Mutating a nanobody against YsnE

The target is the putative N-acetyltransferase YsnE: MSITIALEPPRQEGVLRLLDMSDTYAQSLYPPESNHLVEVSTLEKPTVNFFVARNDSAIVGCCALVEVGDGTAEIKRMFVDPAARGLKVASKLMNALEAAAAEKKLRAVRLETGIYQPEAIALYRKYGYVEIEPFGGYLPDPLSLFMEKRLS

The starting nanobody, numbered sequentially along its chain: QVQLQESGGGLVQAGGSLRLSCAASGNINSNSYWGWYRQAPGKEREFVASINSGGRPYYADSVKGRFTISRDNAKNTVYLQMNSLKPEDTAVYYCAVIQPISPIFFRYKPYWGQGTQVTVSS

The predicted pose of the binder on its target:
């Protein structure tokens, strides 16, 4: 199997490429108050479990499980190189992320995503995430969808 | 609709150089990423190099220091200068333009060229 998922440092050229692509597109579509992008330095914190997907040696996807400290965590920076679509990269990232959440005995995993991301929304619904009210420091936003999966 | 045409491939001795070109036609989004990917026989397509709209390049570890990507916005063309070529660089090289396809839907679509063969003999 050519796609592998592992915990890796986020400050790598292949990851920076993906984050740059994701940032540029999000900033072109959403006003700043609706963009909830996380900088690389934040992803390096000990509370962040950063997953990297590789096709052989090349980095093709990433995501982060960001522990909040109250028994919950947030999914951030889920992104797959569009050239790698059709290799089930996003599903493999979700599987690894959820396995880590279960091992850490988190009670819930949450996320925010833009309403114009139907593939991401469909993936999260497939994984059992349901819509919730804004959480943490998020304000209500008609361009944002907030979702949660309870693990226990 | 975006169409891409690669050129500049060929046969070269190890240690030699080639310059690939990729010309695009159609409506190119200003936020598009341009890239080169390659596929050797029996392997999956792999990332080689990309350049963002602001001109910042990214390289696979296997080619960093040897390959240089550049872009000519006036000609809608991206280039890959390949120096110090090795037999393991032998592959079909594909140009890609990755751009948003709808402001209503946050979707990317990669557009591919037909590929150009690069063969590096030892």
């Amino acid at each position: 199997m050519s796609i592998t998922i592992a915990l890796e440092p986020p400050r790598q050229e292949g990851v920076l490429r993906l984050l740059d692509m994701s940032d540029t597109y999000a900033q072109s579509l959403y006003p700043p108050e609706s963009n909830h992008l996380v900088e690389v330095s934040t992803l390096e914190k000990p509370t962040v479990n950063f997953f990297v997907a590789r096709n052989d040696s090349a980095i093709v996807g990433c995501c982060a499980l960001v522990e909040v400290g109250d028994g919950t965590a947030e999914i951030k920076r889920m992104f797959v190189d569009p050239a790698a679509r059709g290799l089930k990269v996003a599903s493999k990232l979700m599987n690894a992320l959820e396995a880590a959440a279960a091992e850490k005995k988190l009670r819930a995993v949450r996320l925010e995503t833009g309403i114009y991301q139907p593939e991401a929304i469909a993936l999260y619904r497939k994984y059992g995430y349901v819509e919730i009210e804004p959480f943490g420091g998020y304000l209500p936003d008609p361009l944002s969808l907030f979702m949660e999966k309870r693990l226990s | 609709q975006v169409q891409l045409q690669e050129s500049g491939g060929g046969l070269v001795q190890a240690g030699g150089s080639l310059r690939l070109s990729c010309a695009a036609s159609g409506n190119i989004n200003s936020n598009s990423y341009w890239g080169w990917y390659r596929q050797a026989p029996g392997k999956e397509r792999e990332f080689v190099a990309s350049i963002n709209s602001g001109g910042r390049p990214y390289y696979a570890d296997s080619v960093k220091g040897r390959f240089t990507i550049s872009r000519d916005n006036a000609k809608n063309t991206v280039y890959l200068q390949m120096n110090s070529l090795k037999p393991e660089d032998t592959a079909v090289y594909y140009c890609a333009v990755i751009q948003p396809i709808s402001p209503i839907f946050f979707r990317y679509k990669p557009y591919w060229g037909q590929g150009t063969q690069v063969t590096v003999s030892s």

Every verdict on binding here comes from a prediction of the interface, so structures and outcomes alike are computed, not measured.

1. The first candidate carries R107K in the nanobody's CDR3, where the arginine forms a salt bridge with target E119 and a backbone hydrogen bond to target Y25. It ranks level with the starting design, which remains the current lead. Lysine keeps the backbone bond but loses E119, and binder S102 and F105 each lose a contact, so the salt bridge appears dispensable.

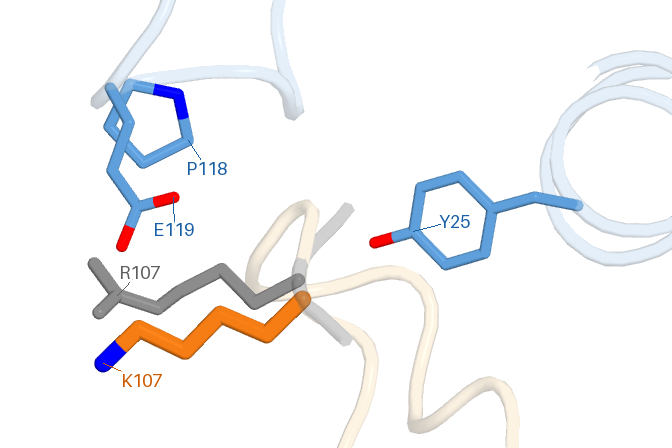
R107K beside target Y25, P118 and E119, with the old side chain in gray, the new one in orange and target residues in blue. Only one of the repeated predictions is pictured each time, with dashes for its possible hydrogen bonds; the description keeps to bonds found in a majority of the models.

2. R56I replaces a CDR2 arginine that only grazes target L16. The mutation is computed to be unfavorable and is dropped. The model cannot place this nanobody reliably on the target, and the arginine's marginal contact does not explain why.

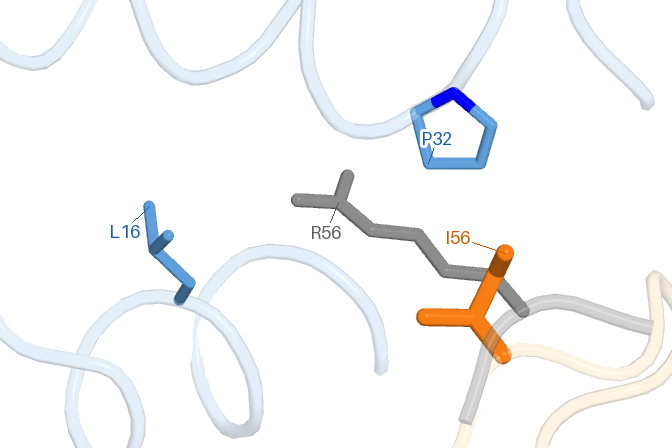
R56I with target L16 and P32.

3. F106V shrinks a CDR3 residue that lies against target Y25, A26, L29 and Q117 and shares a main-chain hydrogen bond with target Y116. This candidate ranks higher and becomes the current lead. Valine trades those contacts for a backbone hydrogen bond to target Y25, while binder P100, S102 and F105 also lose contacts. The gain is hard to read from a sparser interface, but a small, beta-branched residue may suit the loop better than a ring.

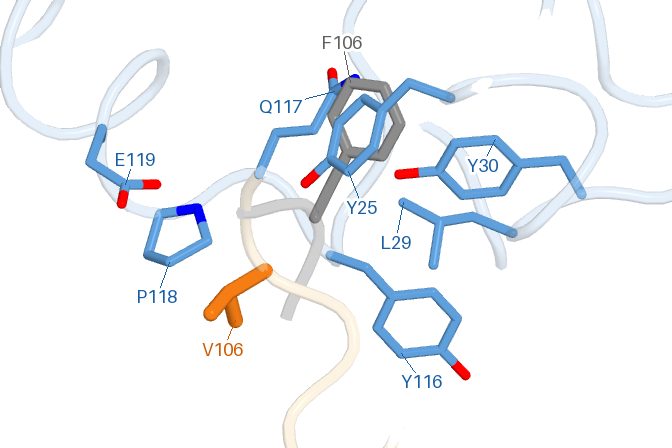
F106V among target Y25, L29, Y116 and Q117.

4. In CDR2, Y59Q alters a residue whose backbone hydrogen-bonds to target E13. The ranking is essentially unchanged, and the tyrosine stays. Glutamine makes no persistent contact with the target, which suggests that this bond contributes little.

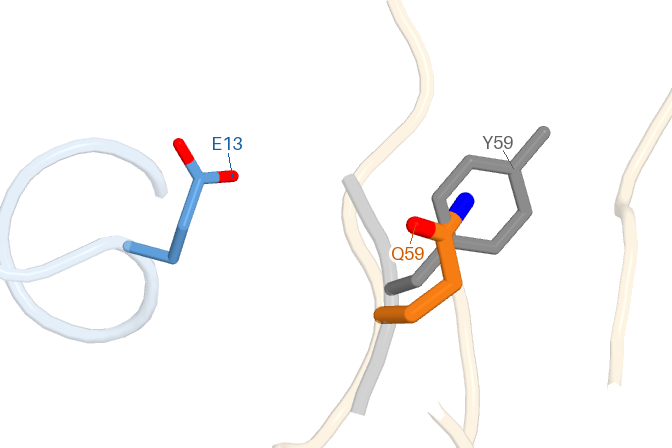
Y59Q with target E13.

5. Y108H changes a CDR3 tyrosine that nestles among target M21, Y25, F79 and P82 and hydrogen-bonds to the backbone of the first two. It ranks lower than the current lead and is set aside. Histidine touches target Y25, P82 and R85, bonding to R85 through its backbone, but no longer reaches M21 or F79. Binder V106 also loses its bond to target Y25. The smaller, more polar ring probably underfills this hydrophobic patch.

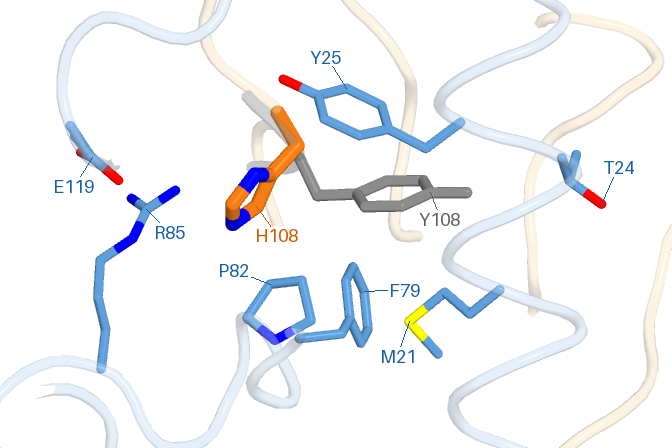
Y108H among target M21, Y25, F79, P82 and R85.

6. This candidate combines N31I, Y58S and V106L, one in each CDR. Binder N31 rests on target T24; binder Y58 covers target E13, L16, R17 and D20, hydrogen-bonding to D20; and the backbone of binder V106 bonds to target Y25. The combination is computed to be strongly unfavorable, and none of it is kept. No reliable binding geometry emerges. Removing the broad ring at position 58 is a plausible cause, but the three effects cannot be separated.

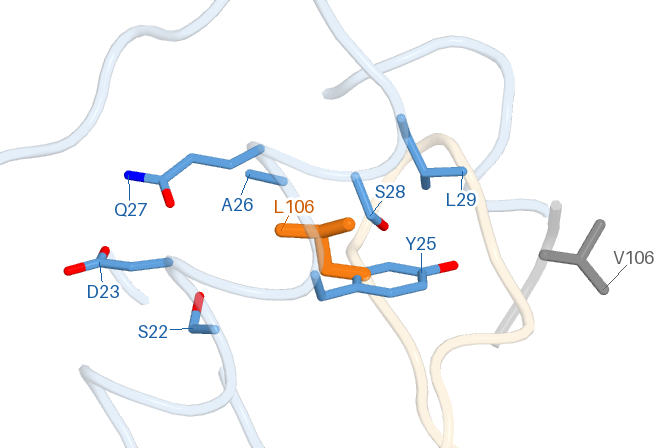
V106L, with the variant laid onto the earlier design's pose, near target Y25, A26, S28 and L29.

7. Y58F and F105P come together. The first removes the hydroxyl from the tyrosine that spans target E13, L16, R17 and D20, and the second replaces a CDR3 ring that just brushes target Y116. The pair ranks far higher, and both enter the current lead. Binder F58 still covers target L16, R17 and D20, without the hydrogen bond or the E13 contact. Binder P105 skims target Y116 and P118, and binder N31 leaves target T24. A plain ring seems sufficient at 58, and proline may stiffen CDR3, though neither mutation can be credited alone.

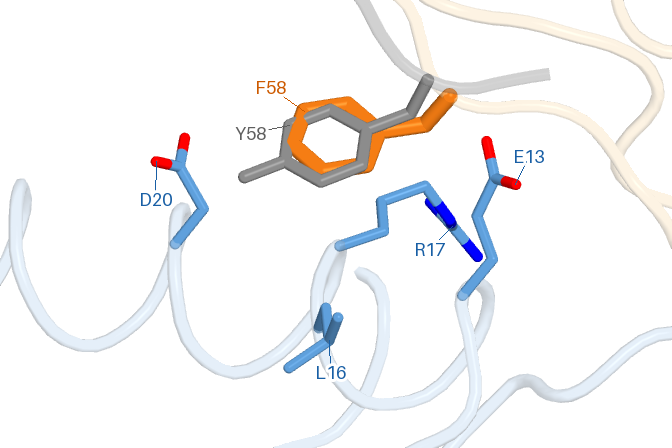
Y58F with target E13, L16, R17 and D20.

8. V106Y, R107G and P110V all fall in CDR3. In the current lead, V106 sits against target Y25 and L29, R107 pairs with target E119, and P110 lies at the fringe of target P82, A83 and R85. The set is computed to be roughly neutral and is not adopted. Binder Y106 only grazes target Y25, G107 bonds to that tyrosine through its backbone, and V110 settles on target P82. Elsewhere, binder Y33 loses its hydrogen bond to target T24, and binder K43 its salt bridge to target D56. A level result like this could hide opposing effects.

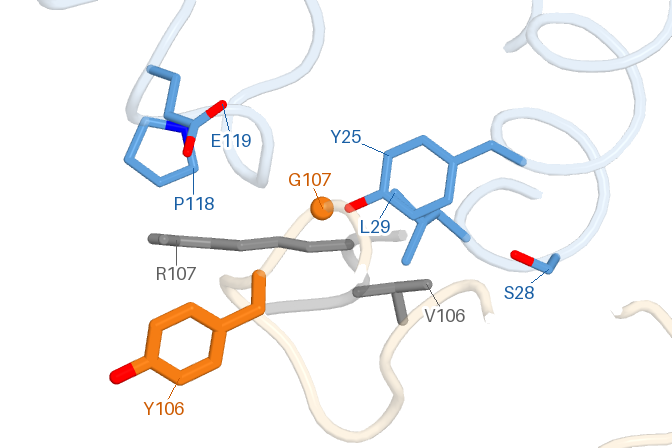
V106Y and R107G with target Y25, L29, P118 and E119.

9. V106Y is now made alone, replacing the valine that touches target Y25 and L29. It ranks lower, so valine stays. Tyrosine reaches both residues and adds a backbone bond to Y25, but the binder's framework loses Y37's packing against target D81 and K43's salt bridge to target D56. Valine has now outranked two aromatics here, perhaps because a large ring shifts how the nanobody sits. By inference, R107G and P110V together offset this cost in the previous candidate.

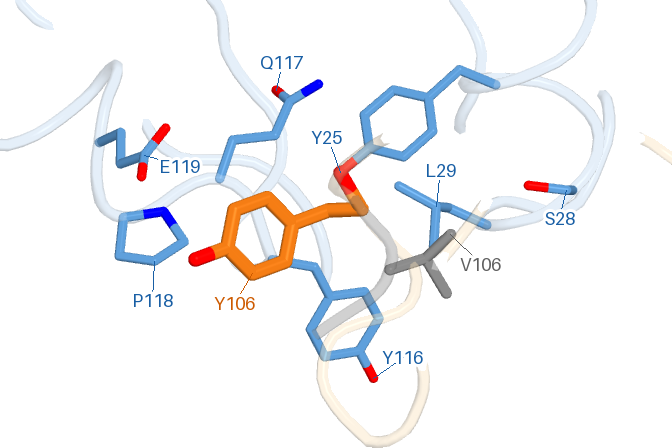
V106Y among target Y25, S28, L29 and Y116.

10. R107G and P110V return, this time with Y108W. Binder R107 holds the salt bridge to target E119, Y108 fills the patch of target M21, Y25, F79 and P82, and P110 lightly meets target P82, A83 and R85. The result is computed to be favorable, and all three mutations are carried forward. Tryptophan covers the same patch without the tyrosine's hydrogen bonds, glycine bonds through its backbone to target Y25, and valine rests on target P82 and A83. Binder N31 and Y33 also close onto target T24. Better nonpolar packing probably outweighs the lost polar contacts, although each mutation's share is unknown.

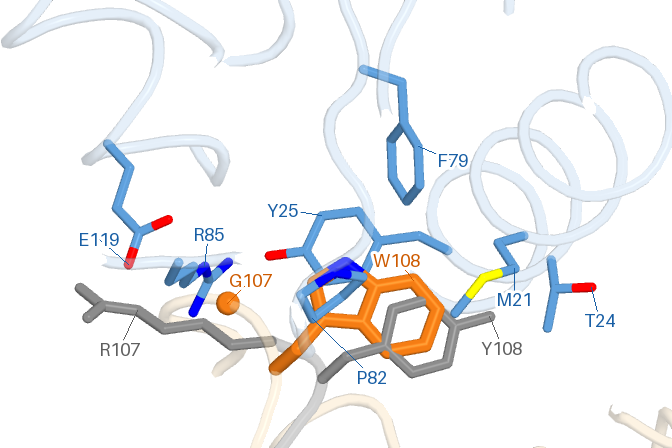
Y108W and R107G with target M21, Y25, F79, P82 and E119.

11. K109E reverses the charge of a CDR3 residue that has no lasting contact with the target. The candidate ties with the current lead, which keeps its lysine. Glutamate finds no partner either, although binder P105 gains a backbone bond to target Y25. This side chain probably faces solvent, where either charge is tolerated.

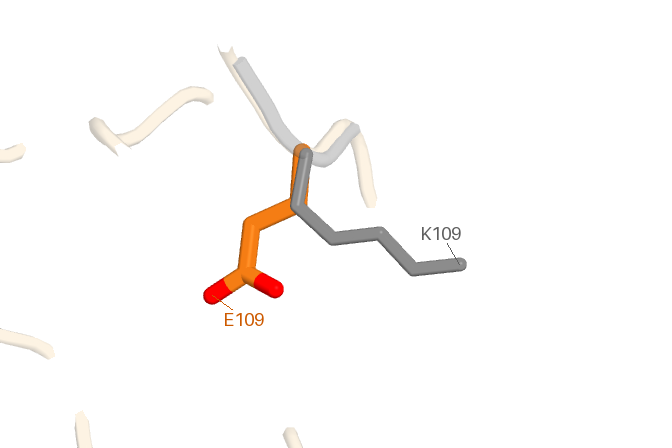
K109E, with no target residue close enough to be drawn.

12. P100V exchanges a CDR3 proline that leans on target Y25. It ranks higher and joins the current lead. Valine keeps Y25 and extends to target L29, which binder V106 now touches too, while binder E44 loses target M1. Y25 and L29 lie a turn apart on the target's helix, so the likely benefit is fuller burial of that hydrophobic face.

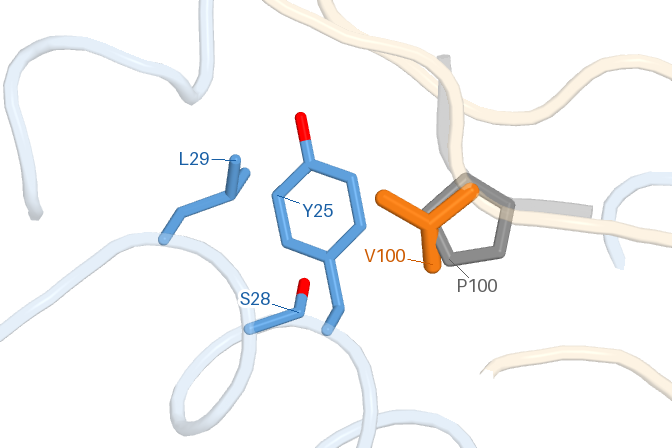
P100V beside target Y25, S28 and L29.

13. G107S adds a small polar side chain where the binder's glycine makes glancing contact with target Y25. This is computed to be unfavorable, and glycine is retained. Serine makes no stable contact. The loop may now need a backbone shape, or a close approach, that is easier without a side chain.

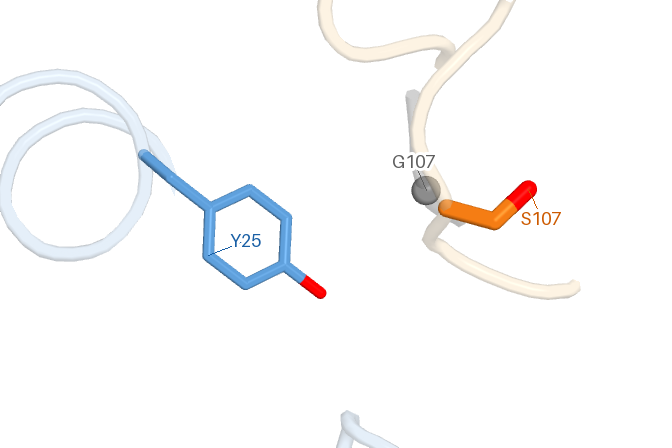
G107S with target Y25.

14. G107T puts a beta-branched residue in place of the same glycine at the edge of target Y25. The candidate ranks lower and is discarded. Threonine itself does not engage the target, and binder Y33 loses its packing against target T24. Binder I104 and V106 gain contacts with target Y116, as does P105 with target P118, yet these do not rescue it. As with serine, the cost may lie in loop conformation.

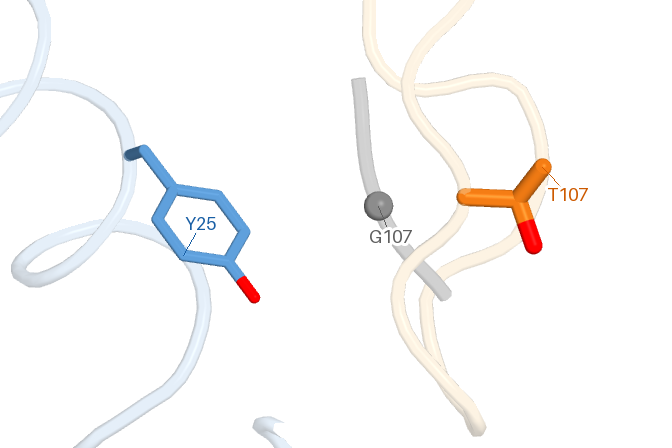
G107T with target Y25.

15. Back in CDR2, F58I replaces the ring lying across target L16, R17 and D20. The mutation is computed to be unfavorable, so phenylalanine remains. Isoleucine touches target E13 and R17 but gives up L16 and D20. Target E13 also loses its backbone bond from binder Y59 and its packing with binder K64. Hydrophobicity alone seems insufficient, and a flat ring probably spans this helical surface better.

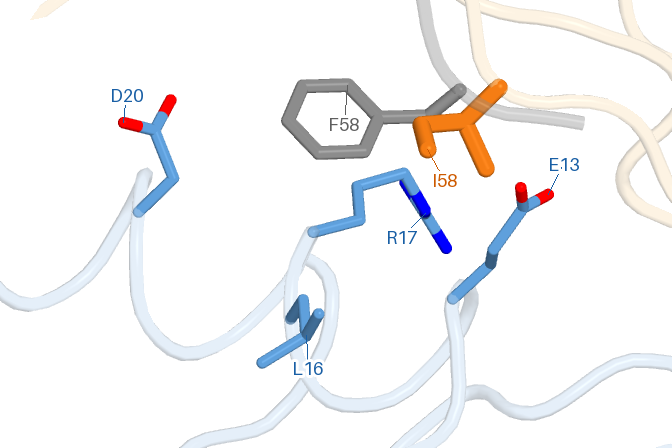
F58I with target E13, L16, R17 and D20.

16. I98T changes a CDR3 isoleucine seated against target M21 and P82. The ranking hardly moves, and the current lead stands. Threonine touches the same two residues, suggesting that a smaller beta-branched side chain can do the same job.

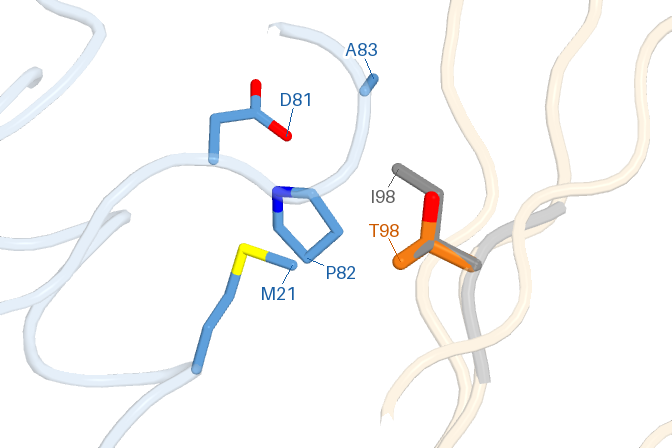
I98T among target M21, D81, P82 and A83.

The best design overall is candidate 12, which carries Y58F, P100V, F105P, F106V, R107G, Y108W and P110V. It ranks far higher than the starting nanobody, and its interface is predicted with confidence.

Its sequence is: QVQLQESGGGLVQAGGSLRLSCAASGNINSNSYWGWYRQAPGKEREFVASINSGGRPFYADSVKGRFTISRDNAKNTVYLQMNSLKPEDTAVYYCAVIQVISPIPVGWKVYWGQGTQVTVSS

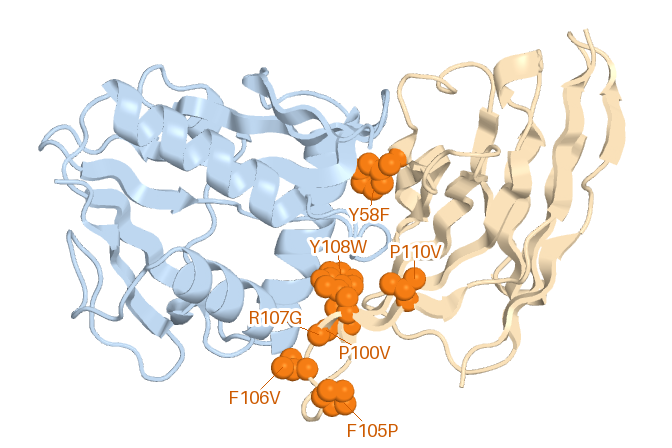
The whole final complex, with the target in pale blue, the binder in pale orange and the side chains that differ from the start as orange spheres.

Against YsnE, the predictions favor a largely nonpolar CDR3 built around a large aromatic at 108, which covers target M21, Y25, F79 and P82. Valines at 100 and 106 each improve the ranking on their own, and between them cover target Y25, L29, Y116 and P118. In this loop glycine at 107 is preferred to serine or threonine. Binder P105, W108 and V110 belong to favorable combinations, though none is tested singly. In CDR2, the predictions favor an aromatic ring at 58 across target L16, R17 and D20, with no need for a hydroxyl.

Polar contacts that are never mutated complete the modelled interface: binder Y33 and N52 with target D20, binder Y37 with target D81, and binder K64 with target E13. Binder positions 59, 98 and 109 tolerate the one substitution tried at each, and the salt bridge to target E119 can be given up. For predicted binding, the things to avoid are an aromatic at 106, histidine at 108, loss of the ring at 58 and, for reasons the contacts do not reveal, isoleucine at 56.